Engineer: This site on a CheW-like domain-containing protein from Eubacteriales mixes oily side chains, charges of both signs and strand backbone. How does a nanobody satisfy them together?

The target is: MGDVSSKQYIDVRLGSNLYGIDIKYIDNIIVMHNITRVPKSQPYFLGVINLRGEIIPIMSLRRKLGLEDDEFTESTRIMIIKPEPSAAPVGLIVDEVNEVITLEEENIEKFNYTDETKADYSEGIGKHGDDLINILNILELIYEKNE

The starting nanobody is: EVQLQASGGGLVQAGGSLRLSCAASGRTDNIIAMAWFRQAPGKEREFVTAINLPVGSTSYTDSVKGRFTISRDNAKNTVYLEMNSLKPEDTAVYYCATKELKLEWDPWDEKDYDYWGQGTQVTVSS

Predicted complex (target, then binder):
């Protein structure tokens, strides 16, 4: 928590792929709730939930990344994301949350920067045991103004 | 293991203020949240407030909103509870608790917290 030599990520699964989200943006992880649809919204915006009196917009990570559509299961989780303490939360649906991992900076390999690789919201690849984990730029993913 | 030292309790008149602190020591690099619970005589322990340490977001039970403020000093692994406009019903033993890096955190559920301090008595006279 204060050391600059390593960073902590939540390891999530979408299909057969693993993704890392910087824990500093993770306010909570909850099970699926009934989502109230909001008409005339972007395809990746599934609607809103009411969590202890707070209305939270819910986004599908699969749809935002252009993957096959969600199939909700008992493992499905909503990640409650806040870019800062007072920010409005955003919920992000993932297939499964595996664990919180700590990666040393030397175990994170940044992509060779090409225009093609920046478009997938990736900051690099983390190595955790035998697994390769795609580290997401979660703020760019959530706040991109593309329509 | 994690040890928690809560302090700052005492006797205060209604309308007064107190500042509680909770210092964490030991294996503190895995702590994701800290919270305050309280237990009045003859009552069940209840949630007061919590803070997510990485993000800094906070939660409060309704009866203390606007009067109590939780804050953190991550460099010292310490959280504080500023209690203002105290009422006799705030009289309780205040416990701090920590949550390690775990999934599915419900700030309000005392069973989600891994380590607990000994508590500090707050007494508010009328």
């Amino acid at each position: 928590m204060g050391d600059v030599s390593s960073k902590q990520y939540i390891d999530v699964r979408l299909g057969s792929n693993l993704y890392g989200i910087d824990i500093k943006y993770i306010d909570n992880i909850i099970v699926m709730h009934n989502i109230t649809r909001v008409p005339k919204s972007q395809p990746y915006f599934l609607g809103v939930i009411n969590l202890r009196g707070e209305i939270i917009p819910i986004m599908s990570l699969r749809r935002k990344l252009g993957l096959e559509d969600d199939e909700f299961t008992e493992s499905t989780r909503i990640m409650i994301i806040k870019p800062e303490p007072s920010a409005a939360p955003v919920g992000l649906i993932v297939d499964e949350v595996n664990e919180v991992i700590t990666l040393e900076e030397e175990n994170i390999e940044k992509f060779n920067y090409t225009d093609e690789t920046k478009a997938d919201y990736s900051e690099g690849i983390g190595k955790h045991g035998d697994d390769l984990i795609n580290i997401l730029n979660i703020l760019e993913l959530i706040y991109e103004k593309n329509e | 293991e994690v040890q928690l030292q809560a302090s700052g309790g005492g006797l205060v008149q209604a309308g007064g203020s107190l500042r509680l602190s909770c210092a964490a020591s030991g294996r503190t690099d895995n702590i994701i949240a800290m919270a305050w619970f309280r237990q009045a005589p003859g009552k069940e322990r209840e949630f007061v407030t919590a803070i997510n340490l990485p993000v800094g977001s906070t939660s409060y039970t309704d009866s203390v909103k606007g009067r109590f403020t939780i804050s953190r000093d991550n460099a010292k692994n310490t959280v504080y509870l500023e209690m203002n406009s105290l009422k006799p019903e705030d009289t309780a033993v205040y416990y701090c608790a920590t949550k390690e890096l775990k999934l599915e955190w419900d700030p309000w559920d005392e069973k989600d917290y891994d380590y607990w301090g000994q508590g500090t008595q707050v007494t508010v006279s009328s």

Analyst: All structures and binding effects here are computed, with none tested experimentally. Numbering runs sequentially along each chain, without an antibody scheme. Each design is compared with the template, the best one so far.

Engineer: Where does D to N at position 106, in CDR3, stand against the starting template?

Analyst: Far behind in predicted binding. Binder D106 forms a salt bridge with target R52, whereas the N variant has no reliable pose. The amide keeps the size but loses the charge, which suggests the charge matters.

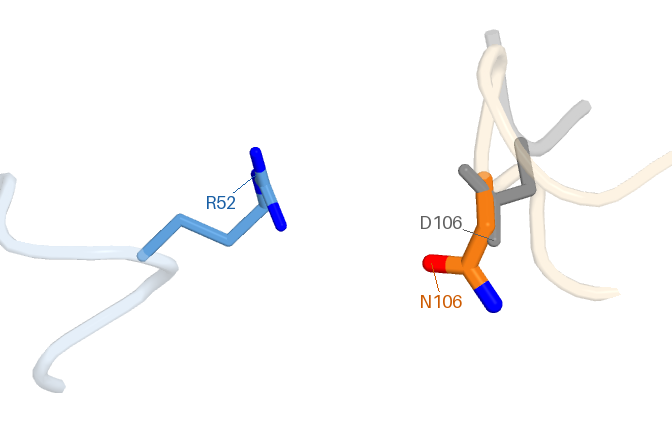
D to N at position 106 beside target R52, with the old side chain gray, the new one orange and target residues blue, as in all close-ups. Here and below, any dashes link polar atoms that lie close in one sampled model; the text goes by what most predictions agree on, which may be fewer bonds.

Engineer: Does S to E at position 57, in CDR2, impair binding?

Analyst: Yes, severely, by prediction. Binder S57 hydrogen-bonds to target D27 and rests against K82. With E, no dependable pose emerges, plausibly because a longer, acidic side chain crowds and repels D27.

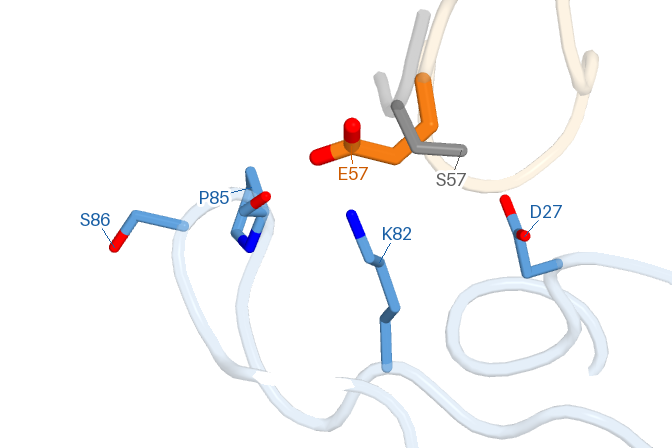
S to E at position 57, with target D27, K82 and P85.

Engineer: Which way does L to Y at position 103, in CDR3, shift affinity?

Analyst: Neither way; predicted affinity is about unchanged. Binder L103 lies against target V97, while Y finds no lasting partner, so that contact seems dispensable here. The template keeps L.

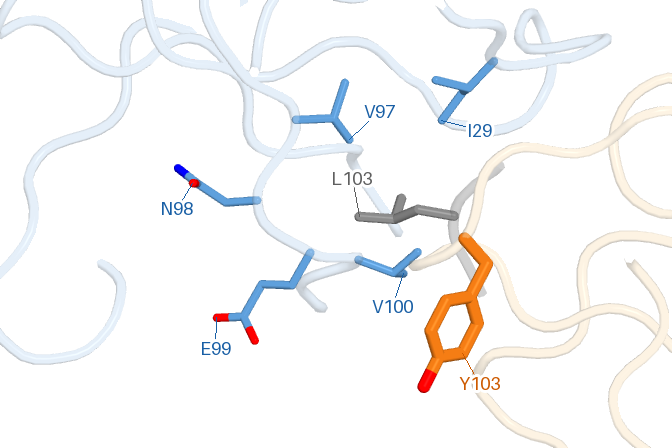
L to Y at position 103, near target I29 and V97 to V100.

Engineer: With I to L at position 31 and S to D at position 57, does the nanobody attach better?

Analyst: No, it is predicted to attach far less well. Binder I31, in CDR1, has no regular target contact, and the variant's pose is uncertain. Another acid facing target D27 is a reasonable suspect, but this design cannot separate the mutations.

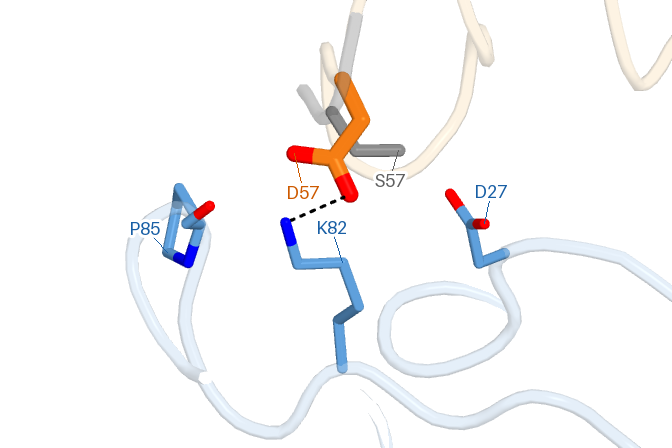
S to D at position 57, with target D27, K82 and P85.

Engineer: What is expected from P to I at position 54 with L to R at position 101?

Analyst: Diminished binding is expected. Binder P54, in CDR2, grazes target I23 and K24, while L101, in CDR3, leans on target V100. The variant has no trustworthy pose. Losing proline's rigidity or putting charge beside an oily residue could each be responsible.

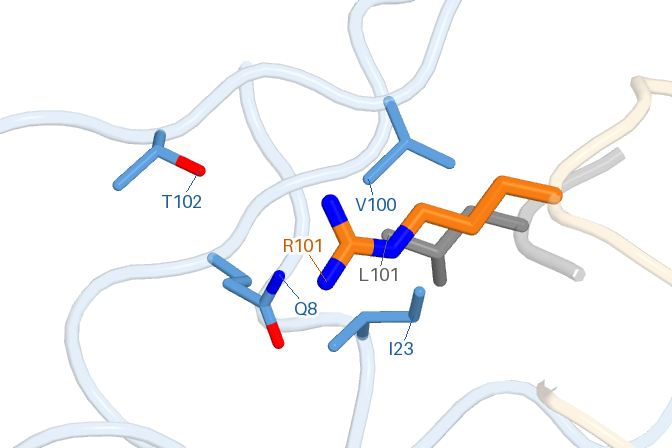
L to R at position 101, near target Q8, I23 and V100.

Engineer: Where does G to A at position 56, in CDR2, stand?

Analyst: Behind the template in the predictions, with no settled pose. Binder G56 only brushes target P85, so contacts explain little. The loop may need glycine's backbone freedom.

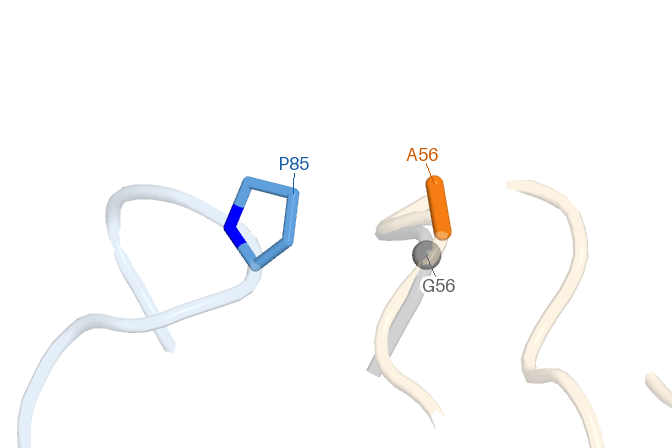
G to A at position 56, beside target P85.

Engineer: Does N to S at position 52, in CDR2, hurt binding?

Analyst: Yes, modelled binding weakens. Binder N52 hydrogen-bonds to the backbone of target I26 and D27, and the S variant cannot be placed reliably. Serine probably lacks the reach and geometry of the amide.

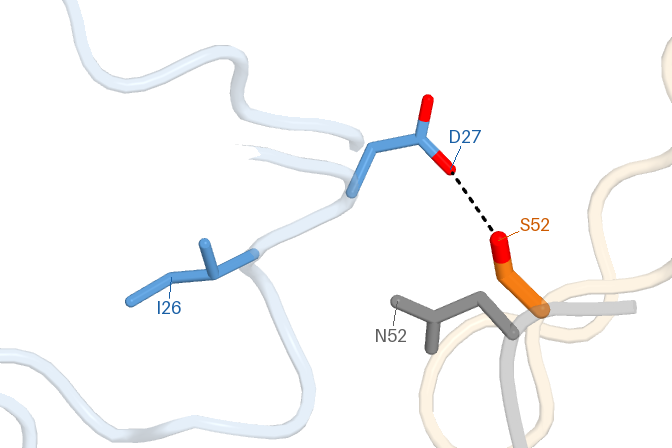
N to S at position 52, with target I26 and D27.

Engineer: Which way does affinity move with V to L at position 55 and D to S at position 112?

Analyst: Upward, by prediction, and both mutations enter the template. In CDR2, binder V55 sits against target Y25, I26 and K82, whereas L55 spreads across K24, D27, K82, E84 and P85. Leucine's reach may suit the carbon portions of those side chains. Position 112, in CDR3, has no persistent contact either way, but the credit cannot be divided.

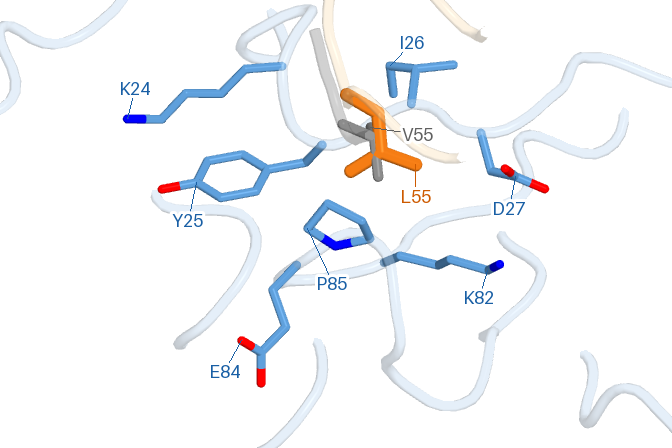
V to L at position 55, among target K24 to D27, K82, E84 and P85.

Engineer: After E to N at position 104, in CDR3, does it attach better?

Analyst: No, modelled attachment is much weaker. In this template, binder E104 lies against target I30 and hydrogen-bonds to the V31 backbone. N instead makes a backbone-to-backbone hydrogen bond with target I29, which apparently cannot make up for glutamate's length or charge.

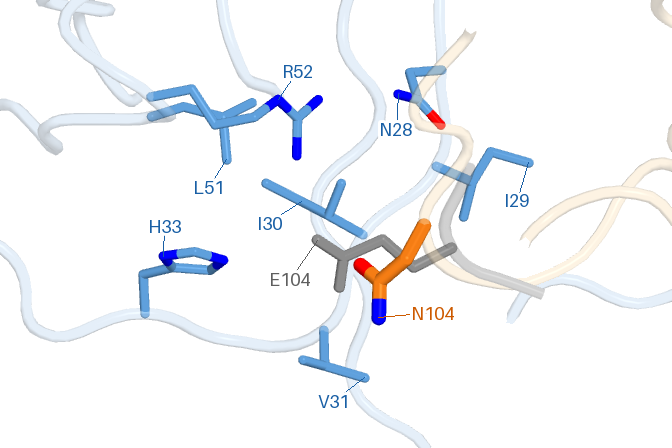
E to N at position 104, near target I29, I30 and V31.

Engineer: What should I expect from I to M at position 32, in CDR1?

Analyst: Enhanced binding is expected, and M joins the template. Binder I32 by now only skims target I23, while M32 settles against I26. A longer, flexible side chain seems to reach this oily patch better, although binder W105 loses its packing against target N28.

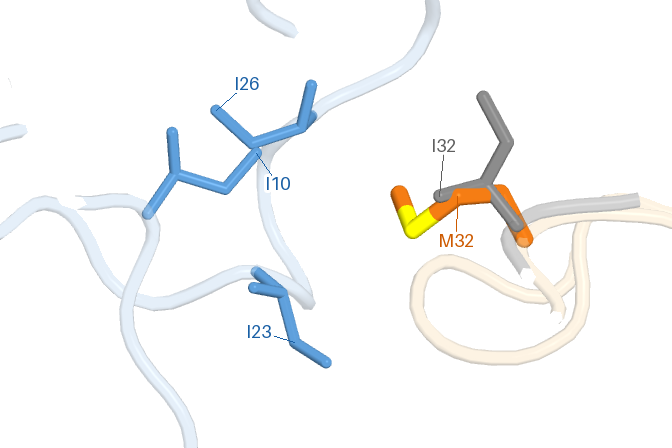
I to M at position 32, with target I10, I23 and I26.

Engineer: Where does L to G at position 101 stand?

Analyst: Far ahead in predicted binding, so it becomes the template. Binder L101 presses on target V100, which G hardly reaches. Binder M32 now moves from target I26 to I23 and V100, and L103 also meets I23, while E104 leaves target I30. Removing bulk probably lets the neighbors seat better, and arginine, seen earlier in a pair, would offer no such room.

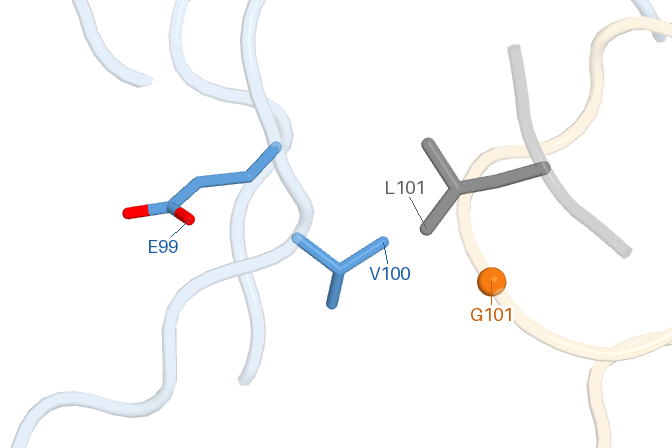
L to G at position 101, beside target E99 and V100.

Engineer: Does S to L at position 57 impair binding?

Analyst: Yes, the predicted loss is large. Binder S57 still bonds to target D27 and now rests on P85, while L gives no credible pose. Leucine is neutral, so charge repulsion cannot be the whole story here. Added bulk or the missing hydroxyl probably matters.

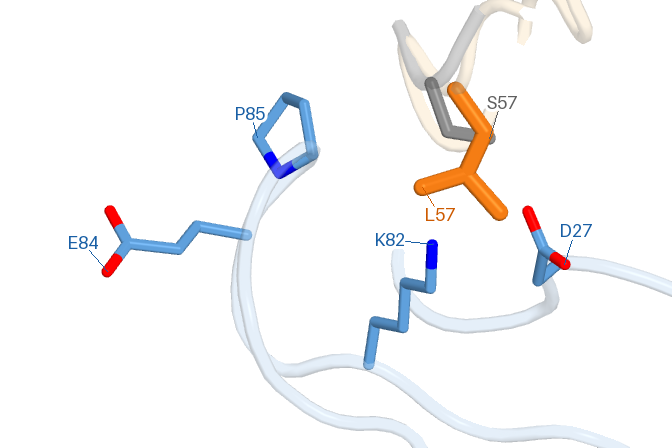
S to L at position 57, laid onto the template's pose, with target D27, K82, E84 and P85.

Engineer: Which way does L to V at position 103 shift affinity?

Analyst: Sharply downward in the models. Binder L103 now nestles against target I23 and I26 and pairs its backbone with I29. V lies against target V97, N98 and E99 instead. Binder W105 takes over the I29 pairing and loses its bond to target N28, while binder K102 loses its bonds to the V97 and N98 backbone. Valine may be too short to hold the loop in register. The tolerance for tyrosine belongs to the starting template, where this residue sits differently.

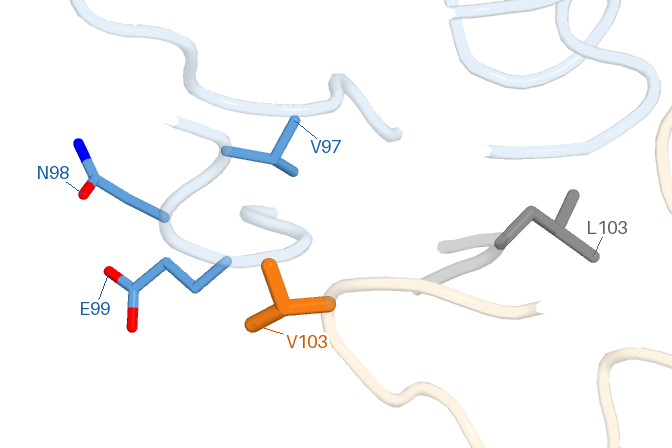
L to V at position 103, with the old binder laid onto the new pose, beside target V97, N98 and E99.

Engineer: Does it attach better with K to N at position 102 and L to E at position 103?

Analyst: No, far less well by prediction, and the pose is unresolved. These CDR3 mutations remove the lysine that bonds to the target's V97 and N98 backbone and replace the leucine on oily I23 and I26 with an acid. Either could be costly.

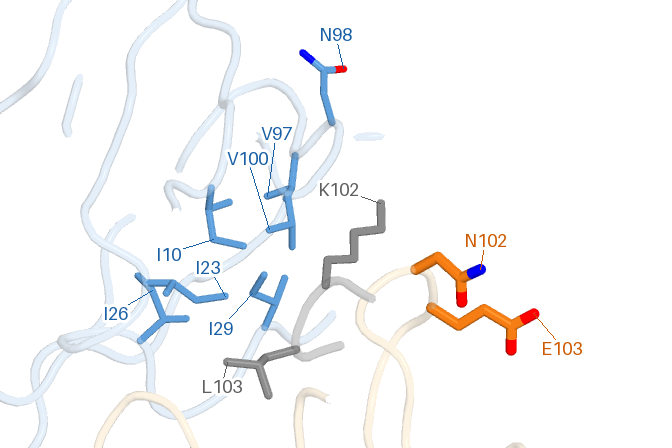
K to N at position 102 and L to E at position 103, laid onto the template's pose, with target I23, I26, V97 and N98.

Engineer: What is the expected effect of N to W at position 52?

Analyst: Greatly diminished binding is expected, with no convincing pose. The bulky ring probably cannot reproduce the bonds from binder N52 to the target's I26 and D27 backbone. Together with serine, this points to a specific need for the amide.

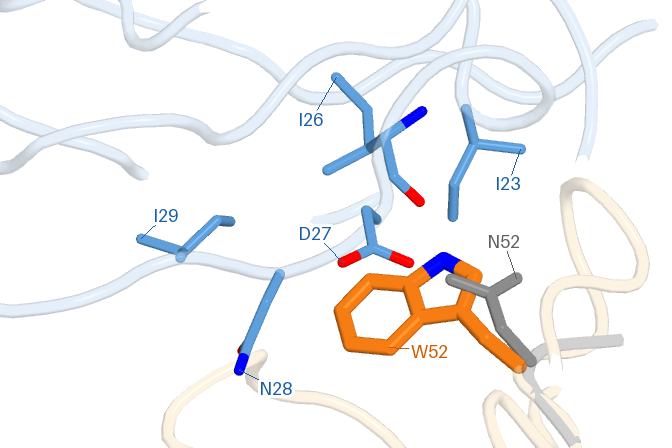
N to W at position 52, laid onto the template's pose, near target I26, D27 and N28.

Engineer: Where does S to R at position 57 stand?

Analyst: Far behind in predicted binding. Where S hydrogen-bonds to target D27, R lies against it and bonds to the backbone of I23, K24 and I26. The pose shifts, and CDR3 gains contacts with target I29 and E99. However, binder M32 loses target I23 and V100, and N52 loses its I26 bond. Even a complementary charge seems unable to offset the extra size.

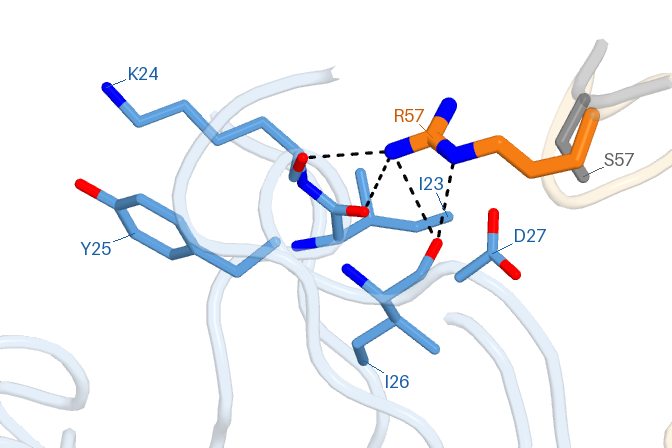
S to R at position 57, with the old binder laid onto the new pose, beside target I23 to D27.

Engineer: Does E to L at position 104 weaken binding?

Analyst: Yes, heavily, in the predictions. Binder E104 now lies along target I29 and R77, forming a salt bridge with R77. L moves to target I30 and V31. Binder W105 gains a backbone pairing with I29, but M32 loses V100, K102 loses N98 and L103 loses I23. As with asparagine, glutamate's charge and reach seem hard to replace.

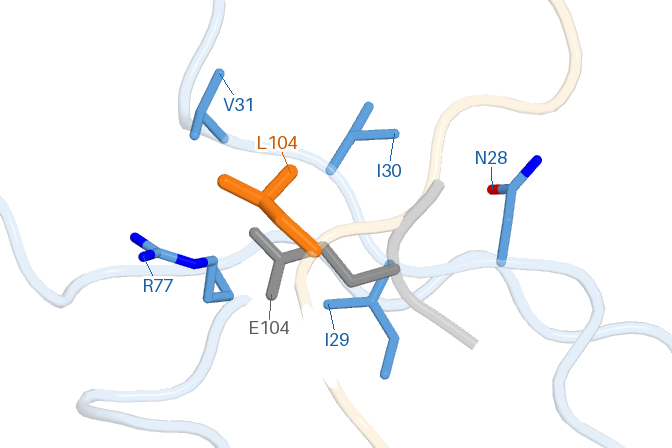
E to L at position 104, with target I29, I30, V31 and R77.

Engineer: Which design is best overall?

Analyst: The one carrying I to M at position 32, V to L at position 55, L to G at position 101 and D to S at position 112. It is predicted to bind far better than the start, with a confidently modelled interface.

Its sequence is: EVQLQASGGGLVQAGGSLRLSCAASGRTDNIMAMAWFRQAPGKEREFVTAINLPLGSTSYTDSVKGRFTISRDNAKNTVYLEMNSLKPEDTAVYYCATKEGKLEWDPWDEKSYDYWGQGTQVTVSS

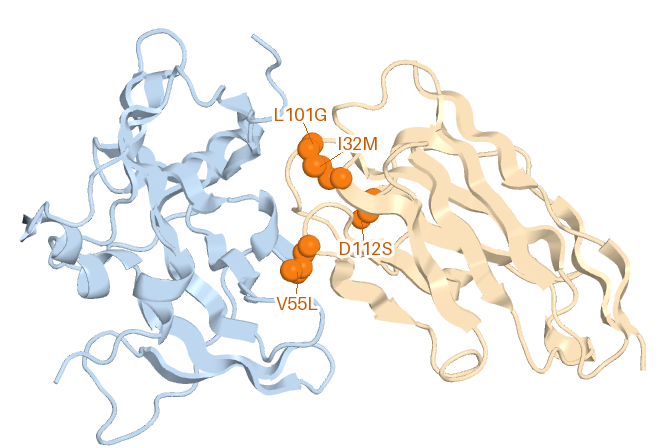
The final complex, with the target pale blue, the binder pale orange and side chains that differ from the start as orange spheres.

Engineer: What does this target want from a binder?

Analyst: The predictions favor long, oily side chains at binder positions 32 and 103, covering target I23, I26 and V100, with glycine at 101 apparently making room. In CDR2 they favor N52 against the target backbone, a small hydroxyl at 57 for target D27, and glycine at 56. L55 lies across target K82, E84 and P85, though its benefit appears only alongside S112.

In CDR3, they favor acids at 104 and 106, facing target R77 and R52. Binder K102 bonds to the target's V97 and N98 backbone, W105 holds target N28 and W108 rests on R52, though none of these is mutated alone. The models argue against neutralizing either acid, replacing binder N52, shortening L103, or putting bulk or charge at 57.